Nanobody mutants against antirestriction protein ArdR

The target is antirestriction protein ArdR from the Pseudomonas syringae group.

Target sequence: MQQLIEALRSTAAKWRAGNLEYREGVVLIWQGAVYGWKDSLRDPSDENPGVYAVNETDHIFIAEGGDECNGAKCWVAAVLDNK

Starting nanobody, numbered sequentially along the chain: QVQLQESGGGLVQAGGSLRLSCATSTHLRSLYLMAWFRQAPGKEREFVAVLRPPLGRTDYANSVKNRFTISRDNAKNTVYLQMNSLKPEDTAVYYCAAKTGLRRSISDQKHYNWGQGTQVTVSS

Predicted starting complex, target first:
Amino acid sequence: MQQLIEALRSTAAKWRAGNLEYREGVVLIWQGAVYGWKDSLRDPSDENPGVYAVNETDHIFIAEGGDECNGAKCWVAAVLDNK
Amino acid sequence: QVQLQESGGGLVQAGGSLRLSCATSTHLRSLYLMAWFRQAPGKEREFVAVLRPPLGRTDYANSVKNRFTISRDNAKNTVYLQMNSLKPEDTAVYYCAAKTGLRRSISDQKHYNWGQGTQVTVSS
Repeated sequence: MQQLIEALRSTAAKWRAGNLEYREGVVLIWQGAVYGWKDSLRDPSDENPGVYAVNETDHIFIAEGGDECNGAKCWVAAVLDNK
Repeated sequence: QVQLQESGGGLVQAGGSLRLSCATSTHLRSLYLMAWFRQAPGKEREFVAVLRPPLGRTDYANSVKNRFTISRDNAKNTVYLQMNSLKPEDTAVYYCAAKTGLRRSISDQKHYNWGQGTQVTVSS
């Protein structure tokens, strides 16, 4: 849903604006709140399935597969070209 | 896998101060949390302090509140434990630990990365 994409981008942008050292990498969002950041889109098994990651150019990824005990299997692009 | 290396342990007089360091092999900001634990001979490992790097939150065990301070240097990928007003009961091996993501563990501490420990001895 377009509304979710806009909320994720807004949430990540707000967090980056208050955390200027975090200029690259991905902002990690769980249930609408930022909980972390990583320097690259990596290690999906560190995260619960359903975690969102937003990179510095507003591309959105979701952690898919696996389960909460073992973590996700992969990161998947959450849809549209963000140019 | 995150590698952790503690340093800064040693012998100190009661009332003195000591600063422990924990160097990590990755950006601190990429960790979900960093923590210090300690284990005295014959006792279970106990929580001392925690830092959640992206959130900037810290917390402490009641026994060390107002005496110990956890801090970080992001440029050096290092977490510190400043220990002031040391007491003989603070004598223990101090361990640095890290958790790399949100994932719920099947086993509590199996998914933590642990350092090798550094000995702190406080003499009266």

Every structure and binding effect described here comes from computation, and none has been measured.

Mutant 1. Changing arginine 103 to glycine, in the binder's CDR3, is expected to weaken the complex with the target. Neither the starting design, which is the first reference, nor this mutant settles into a reliable pose, so no contact can account for the loss.

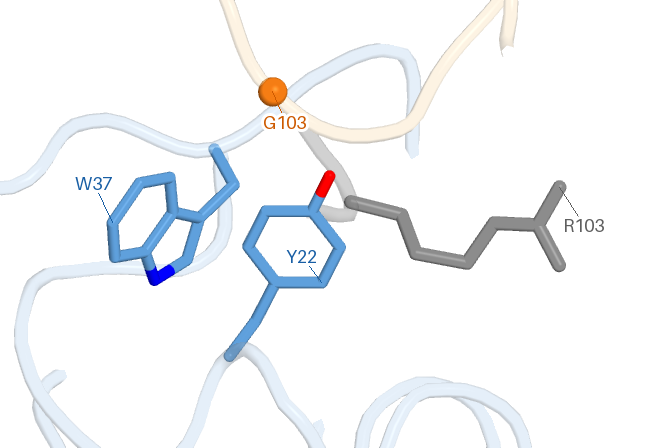
Arginine 103 to glycine near target Tyr22 and Trp37, with the old binder laid onto the new pose and the old side chain in gray, the new in orange and target residues in blue. Dashes in these pictures mark polar contacts in a single prediction; some don't hold up in repeat predictions, and the text doesn't count them.

Mutant 2. Once arginine 103 is changed to tyrosine, the binder is predicted to hold the target more loosely. An aromatic ring replaces the positive charge, but the pose is still too uncertain to interpret. The starting design remains the reference.

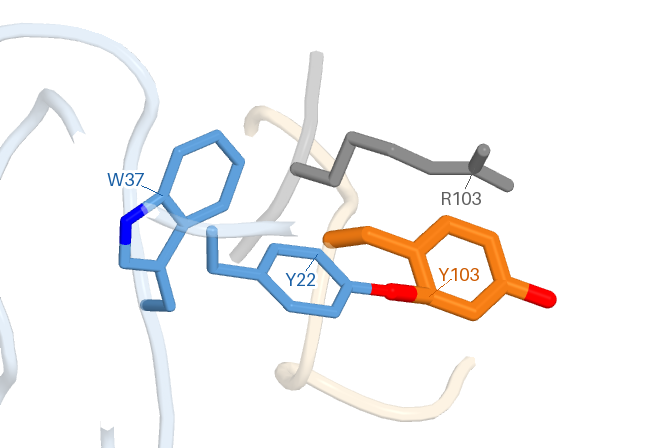
Arginine 103 to tyrosine, with the old binder laid onto the new pose and target Tyr22 and Trp37 drawn.

Mutant 3. The sequence containing threonine 100 to arginine and arginine 104 to glycine, both in CDR3, binds far more tightly in the model. A credible pose now appears. Arg100 forms salt bridges with target Asp43 and Asp46 and packs against the latter, while Gly104 only grazes target Asn48 and Glu68. A long, positive side chain suits that acidic pair, but the mutations arrive together and neither can take the credit alone. This mutant becomes the reference.

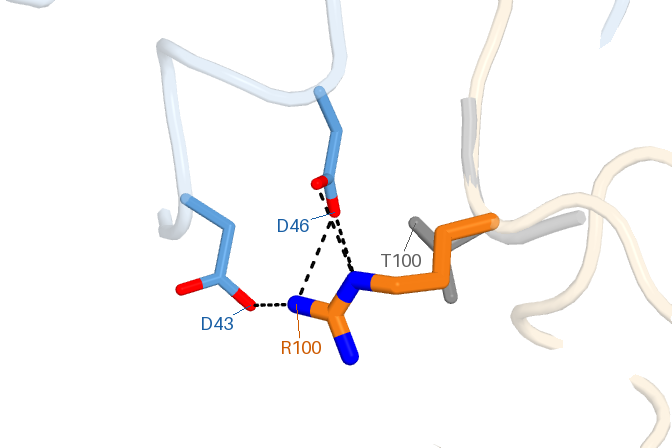
Threonine 100 to arginine, beside target Asp43 and Asp46.

Mutant 4. For proline 54 to alanine, in CDR2, the model expects binding to rise. Both residues rest against target Gly36, but alanine adds a hydrogen bond from its backbone to target Trp15. Releasing the proline ring may let the loop settle closer. Elsewhere, binder Ser30 now packs on target Lys38, and binder Gly104 makes a backbone-to-backbone hydrogen bond with target Glu68. Ala54 joins the reference.

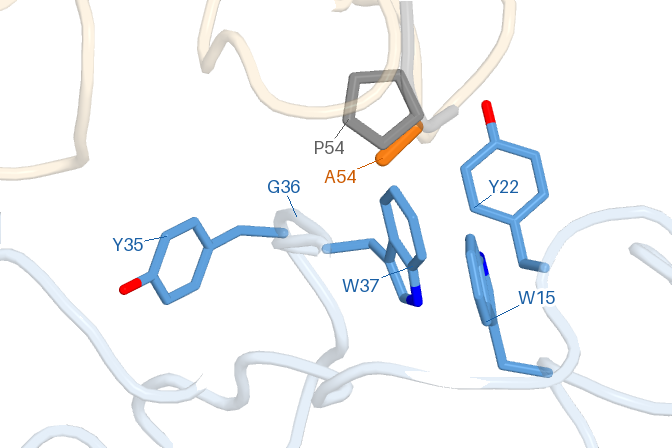
Proline 54 to alanine, with target Trp15, Tyr22, Tyr35, Gly36 and Trp37.

Mutant 5. Tyrosine 32 to glutamate, in CDR1, is worth a look because it greatly impairs predicted binding. Glutamate lies against target Tyr35 as tyrosine does, and binder His111 even gains packing on target Cys69, so the contacts show no obvious loss. One possibility is that a carboxylate is costly to bury against an aromatic ring. The reference keeps Tyr32.

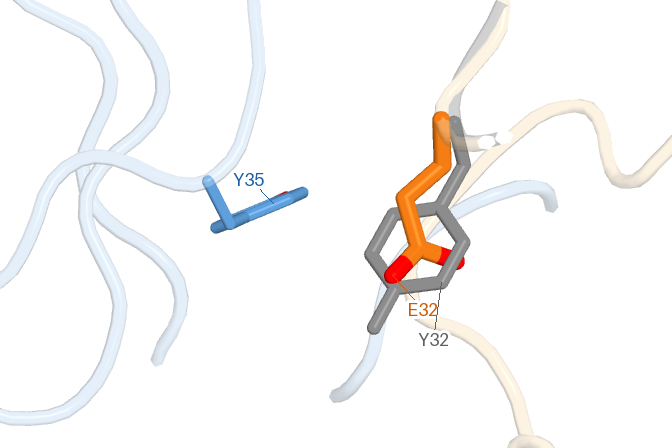
Tyrosine 32 to glutamate, beside target Tyr35.

Mutant 6. Proline 53 to leucine in CDR2, together with arginine 103 to leucine in CDR3, is expected to weaken the complex. Position 53 just brushes target Tyr22 either way. Arg103 hydrogen-bonds to the backbone of target Ser45 and Cys69, which a leucine side chain cannot do, although Leu103 keeps the main-chain bond to target Asp46 and much of the packing. Binder Ser30, Leu102 and Gly104 also lose contacts with target Lys38, Asn48 and Glu68, respectively. The missing arginine bonds are a plausible cause, but the two mutations are not separated. Neither is kept.

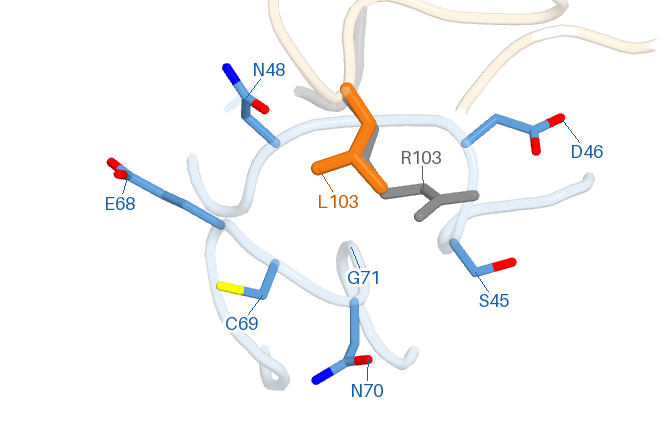
Arginine 103 to leucine, with target Ser45, Asp46, Asn48 and Glu68 through Gly71.

Mutant 7. With arginine 100 changed to glutamine, the binder is predicted to bind far more loosely. The salt bridges to target Asp43 and Asp46 give way to a hydrogen bond with Asp46. Binder Arg29 also loses its bond to the backbone of target Glu21, and binder Ser30 leaves target Lys38. Glutamine avoids the like charge of nearby target Arg42, yet pairing with the aspartates appears to matter much more. Arg100 stays.

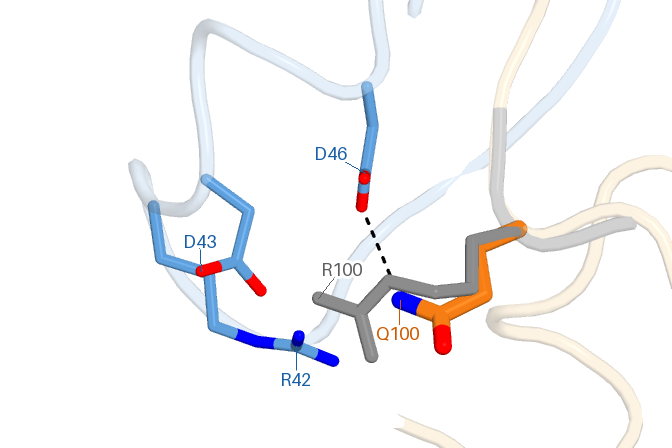
Arginine 100 to glutamine, with target Arg42, Asp43 and Asp46.

Mutant 8. The sequence containing tyrosine 32 to valine has about the same predicted affinity as the reference. Valine still packs on target Tyr35, suggesting that a small nonpolar group can stand in for the ring. Binder Arg100 gains a backbone hydrogen bond to target Lys38, while binder Ser30 loses its packing there and binder Arg103 loses contacts with target Ser45 and Glu47. The reference is unchanged.

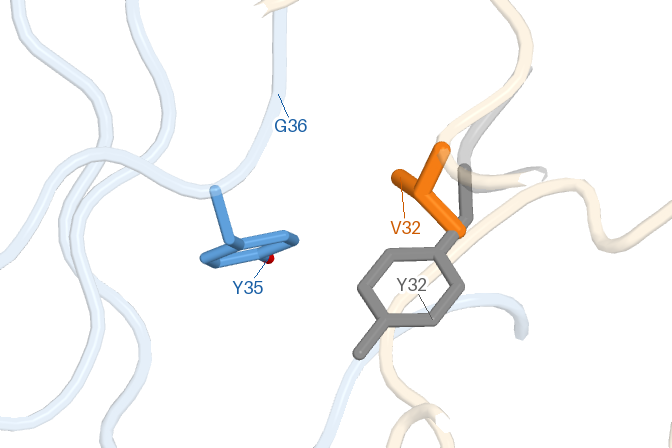
Tyrosine 32 to valine, with target Tyr35 and Gly36.

Mutant 9. For alanine 54 to valine, the model expects binding to fall. Valine packs on target Trp15 and Gly36 but gives up the backbone hydrogen bond to Trp15. Binder Arg29, Ser30 and Arg103 lose contacts with target Glu21, Lys38 and Cys69, respectively. The branched side chain may be too bulky for the close approach that alanine allows, and it is not carried forward.

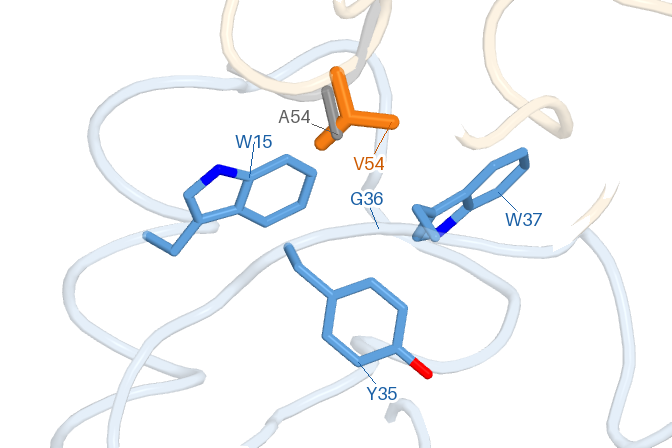
Alanine 54 to valine, with target Trp15, Tyr35, Gly36 and Trp37.

Mutant 10. Histidine 111 to tyrosine, in CDR3, merits a look because it improves predicted binding. Both side chains make only glancing contact with target Cys69, so the contacts do not explain the gain. Tyrosine might help support the shape of the loop, though that is conjecture. This mutant is the new reference.

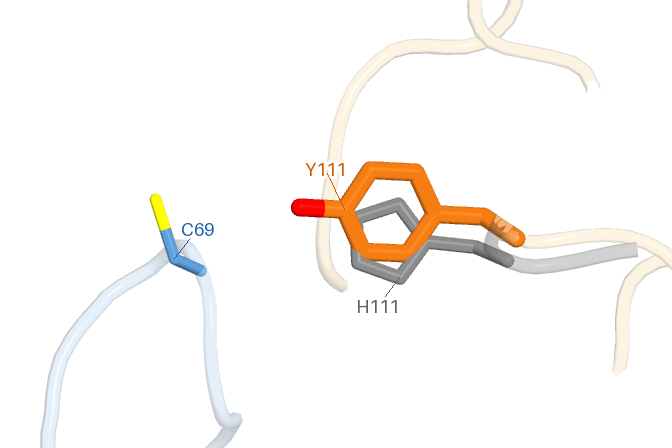
Histidine 111 to tyrosine, near target Cys69.

Mutant 11. Changing tyrosine 32 to tryptophan is expected to weaken the complex greatly. Packing on target Tyr35 persists, but binder Arg29 and Arg103 lose their hydrogen bonds to the backbone of target Glu21 and Ser45, and binder Ser30 comes off target Lys38. Taken with glutamate and valine, this suggests a site for an uncharged side chain no larger than tyrosine. Tyr32 stays.

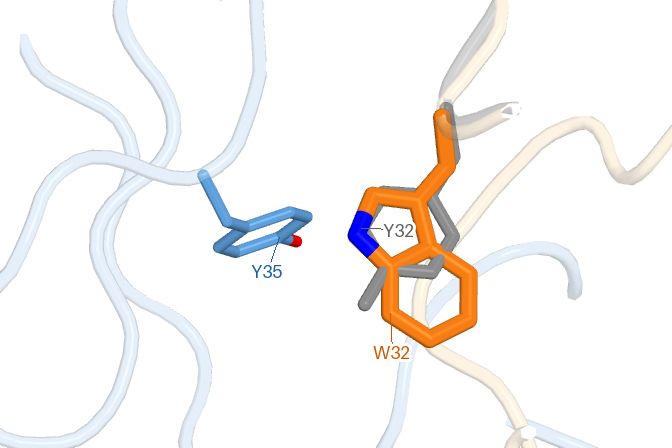
Tyrosine 32 to tryptophan, beside target Tyr35.

Mutant 12. Once proline 53 is changed to tyrosine, the modelled binding is looser. In the current reference, the backbone of Pro53 hydrogen-bonds to target Tyr22, whereas Tyr53 makes no lasting contact with the target. Binder Ala54 gains packing on target Trp15, and binder Ser30 loses it on target Lys38. Proline may hold the loop in a shape that presents its backbone to the target, and the reference retains it.

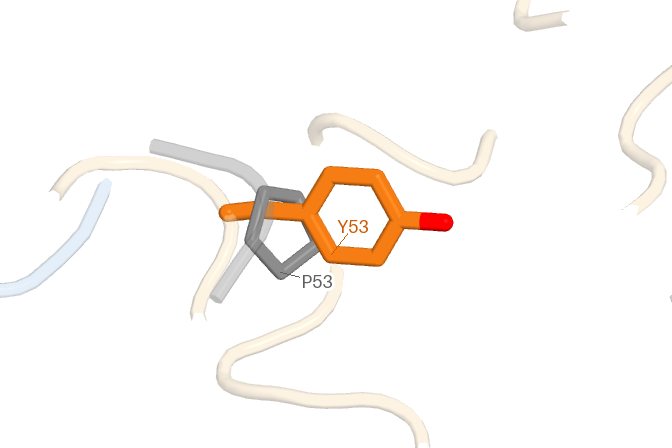
Proline 53 to tyrosine, with no target residue close enough to be drawn.

Mutant 13. The sequence containing serine 30 to leucine, in CDR1, binds more loosely in the model. Serine packs on target Lys38 and hydrogen-bonds to the backbone of target Asp39. Leucine spreads over target Trp37, Lys38 and Asp39 but cannot make that bond. At this largely polar patch, extra nonpolar contact seems a poor trade, even with binder Arg100 no longer close to target Arg42. Ser30 stays.

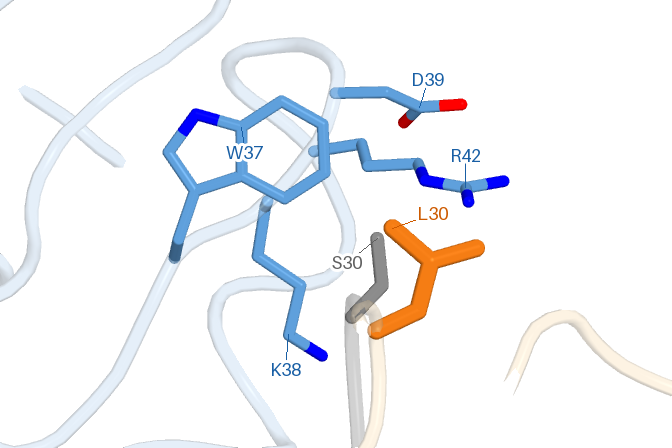
Serine 30 to leucine, with target Trp37, Lys38, Asp39 and Arg42.

Mutant 14. For serine 30 to asparagine, the model expects binding to hold roughly steady. Asparagine keeps the hydrogen bond to the backbone of target Asp39, adds one to its side chain, and packs on Asp39 instead of Lys38. Binder Arg100 gains a backbone bond to target Lys38 and again sits away from target Arg42. The contrast with leucine points to the Asp39 backbone bond as the useful feature. With no clear gain, the reference stands.

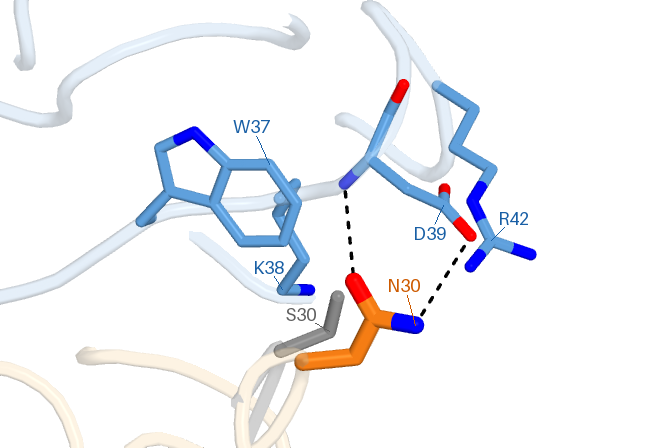
Serine 30 to asparagine, with target Trp37, Lys38, Asp39 and Arg42.

Mutant 15. Leucine 102 to tyrosine, in CDR3, deserves a look because it sharply impairs predicted binding. Leucine packs on target Trp30, Tyr35 and Asn48, while its backbone hydrogen-bonds to target Asp46 and Glu47. Tyrosine keeps all of this and adds a hydrogen bond to Trp30, so lost contacts are not the explanation. A large, rigid ring with a polar tip may fit poorly in this partly aromatic pocket. Leu102 stays.

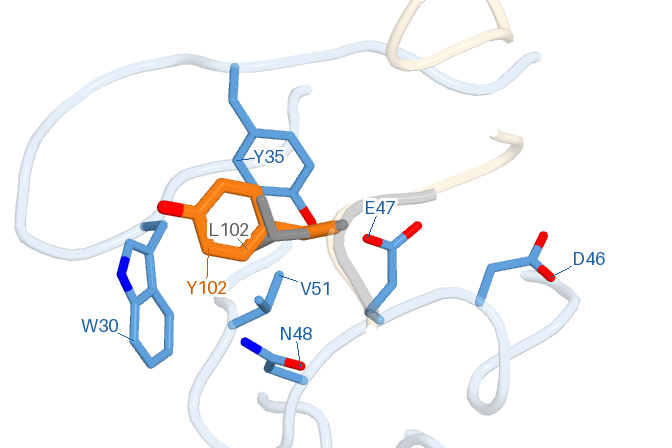
Leucine 102 to tyrosine, with target Trp30, Tyr35, Asp46, Glu47, Asn48 and Val51.

Mutant 16. Changing arginine 100 to tyrosine is expected to weaken the complex. The salt bridges to target Asp43 and Asp46 disappear, and the binder takes a different pose, with Tyr100 against target Tyr22. The rearrangement makes this more than a local comparison, but it agrees with the glutamine result in suggesting that the positive charge anchors the loop. The reference keeps Arg100.

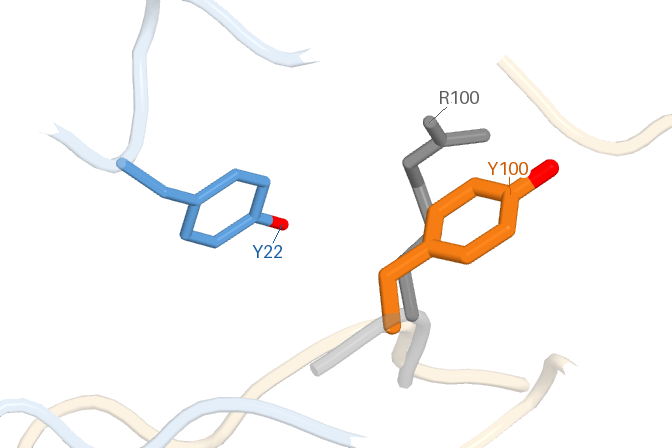
Arginine 100 to tyrosine, with the old binder laid onto the new pose and target Tyr22 drawn.

Mutant 17. With leucine 102 changed to phenylalanine, the binder is predicted to grip the target more loosely. Packing on target Trp30, Tyr35 and Asn48 and the backbone bonds to target Asp46 and Glu47 all remain. The penalty is milder than for tyrosine, which suggests that the ring itself suits the pocket less well than leucine and that a hydroxyl adds to the cost. The mutation is dropped.

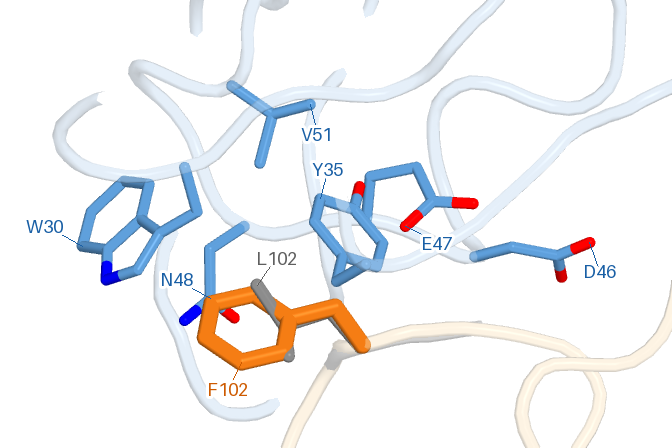
Leucine 102 to phenylalanine, with target Trp30, Tyr35, Asp46, Glu47, Asn48 and Val51.

Mutant 18. The sequence containing leucine 102 to phenylalanine and tyrosine 111 to phenylalanine binds far more loosely in the model. Phe102 makes the same contacts as before, and Phe111 packs on target Cys69, which tyrosine only skims. The drop exceeds that for Phe102 alone, implying that the Tyr111 hydroxyl is useful, at least in this background, although no contact shows why. Neither mutation is kept.

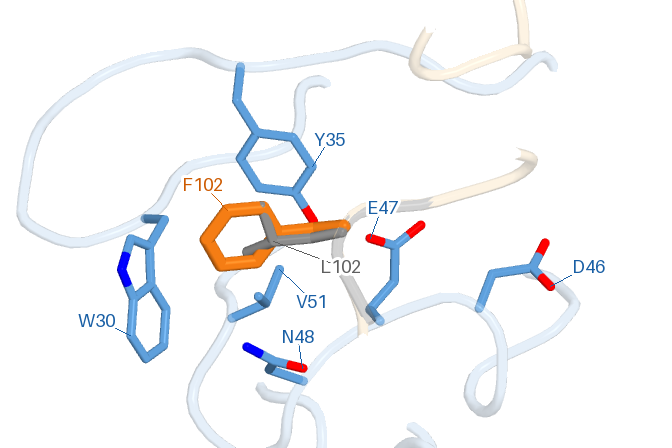
Leucine 102 to phenylalanine in the double mutant, with target Trp30, Tyr35, Asp46, Glu47, Asn48 and Val51.

Mutant 19. For alanine 54 to glycine, the model expects binding to fall steeply. The backbone bond to target Trp15 and the packing on target Gly36 are lost, leaving only faint contact with target Trp15 and Tyr35. Binder Arg29 trades its bond to the backbone of target Glu21 for a salt bridge with that residue. Glycine probably leaves the loop too flexible and the space unfilled, whereas proline and valine may be too constrained or bulky. Ala54 stays.

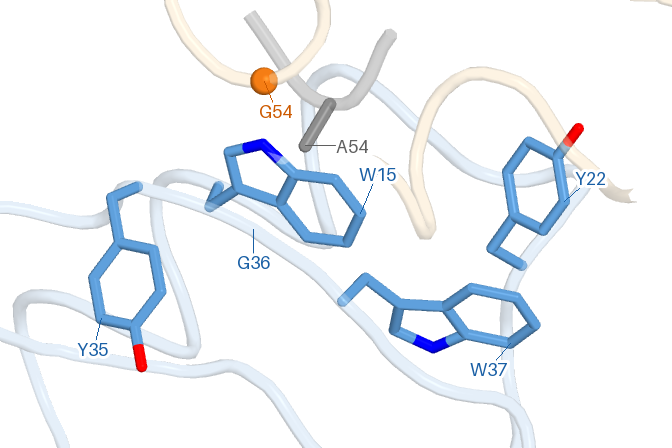
Alanine 54 to glycine, with target Trp15, Tyr22, Tyr35, Gly36 and Trp37.

The best design overall is mutant 10, which carries proline 54 to alanine, threonine 100 to arginine, arginine 104 to glycine and histidine 111 to tyrosine. It has a confidently modelled interface and is predicted to bind far better than the starting nanobody.

Final sequence: QVQLQESGGGLVQAGGSLRLSCATSTHLRSLYLMAWFRQAPGKEREFVAVLRPALGRTDYANSVKNRFTISRDNAKNTVYLQMNSLKPEDTAVYYCAAKRGLRGSISDQKYYNWGQGTQVTVSS

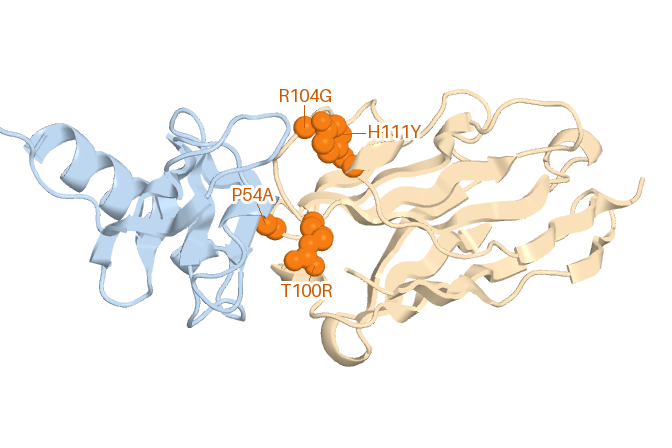
The whole final complex, with the target in pale blue, the binder in pale orange and the side chains that differ from the start as orange spheres.

Against ArdR, the predictions favor an interface built around CDR3. Binder position 100 calls for a positive side chain, here arginine, to pair with target Asp43 and Asp46. Position 102 prefers leucine against target Trp30, Tyr35 and Asn48. Arg103 reaches the backbone of target Ser45 and Cys69, and Gly104 bonds to the backbone of target Glu68, though neither is tested alone in this pose. Tyrosine is favored at 111 for reasons the contacts leave open.

In CDR2, the predictions favor Pro53 and Ala54, whose backbones bond to target Tyr22 and Trp15. In CDR1, they favor a small polar residue at 30, serine or asparagine, for the backbone of target Asp39, and tyrosine or valine at 32 against target Tyr35. Binder Arg29, never mutated, bonds to the backbone of target Glu21 and packs on target Tyr22 and Trp37.

The changes to avoid, according to the predictions, are removing the charge at 100, aromatic rings at 102, glutamate or tryptophan at 32, leucine at 30, tyrosine at 53, and anything tried at 54 other than alanine. The modelled site appears to reward matched charge, backbone hydrogen bonds and a close fit more than added bulk.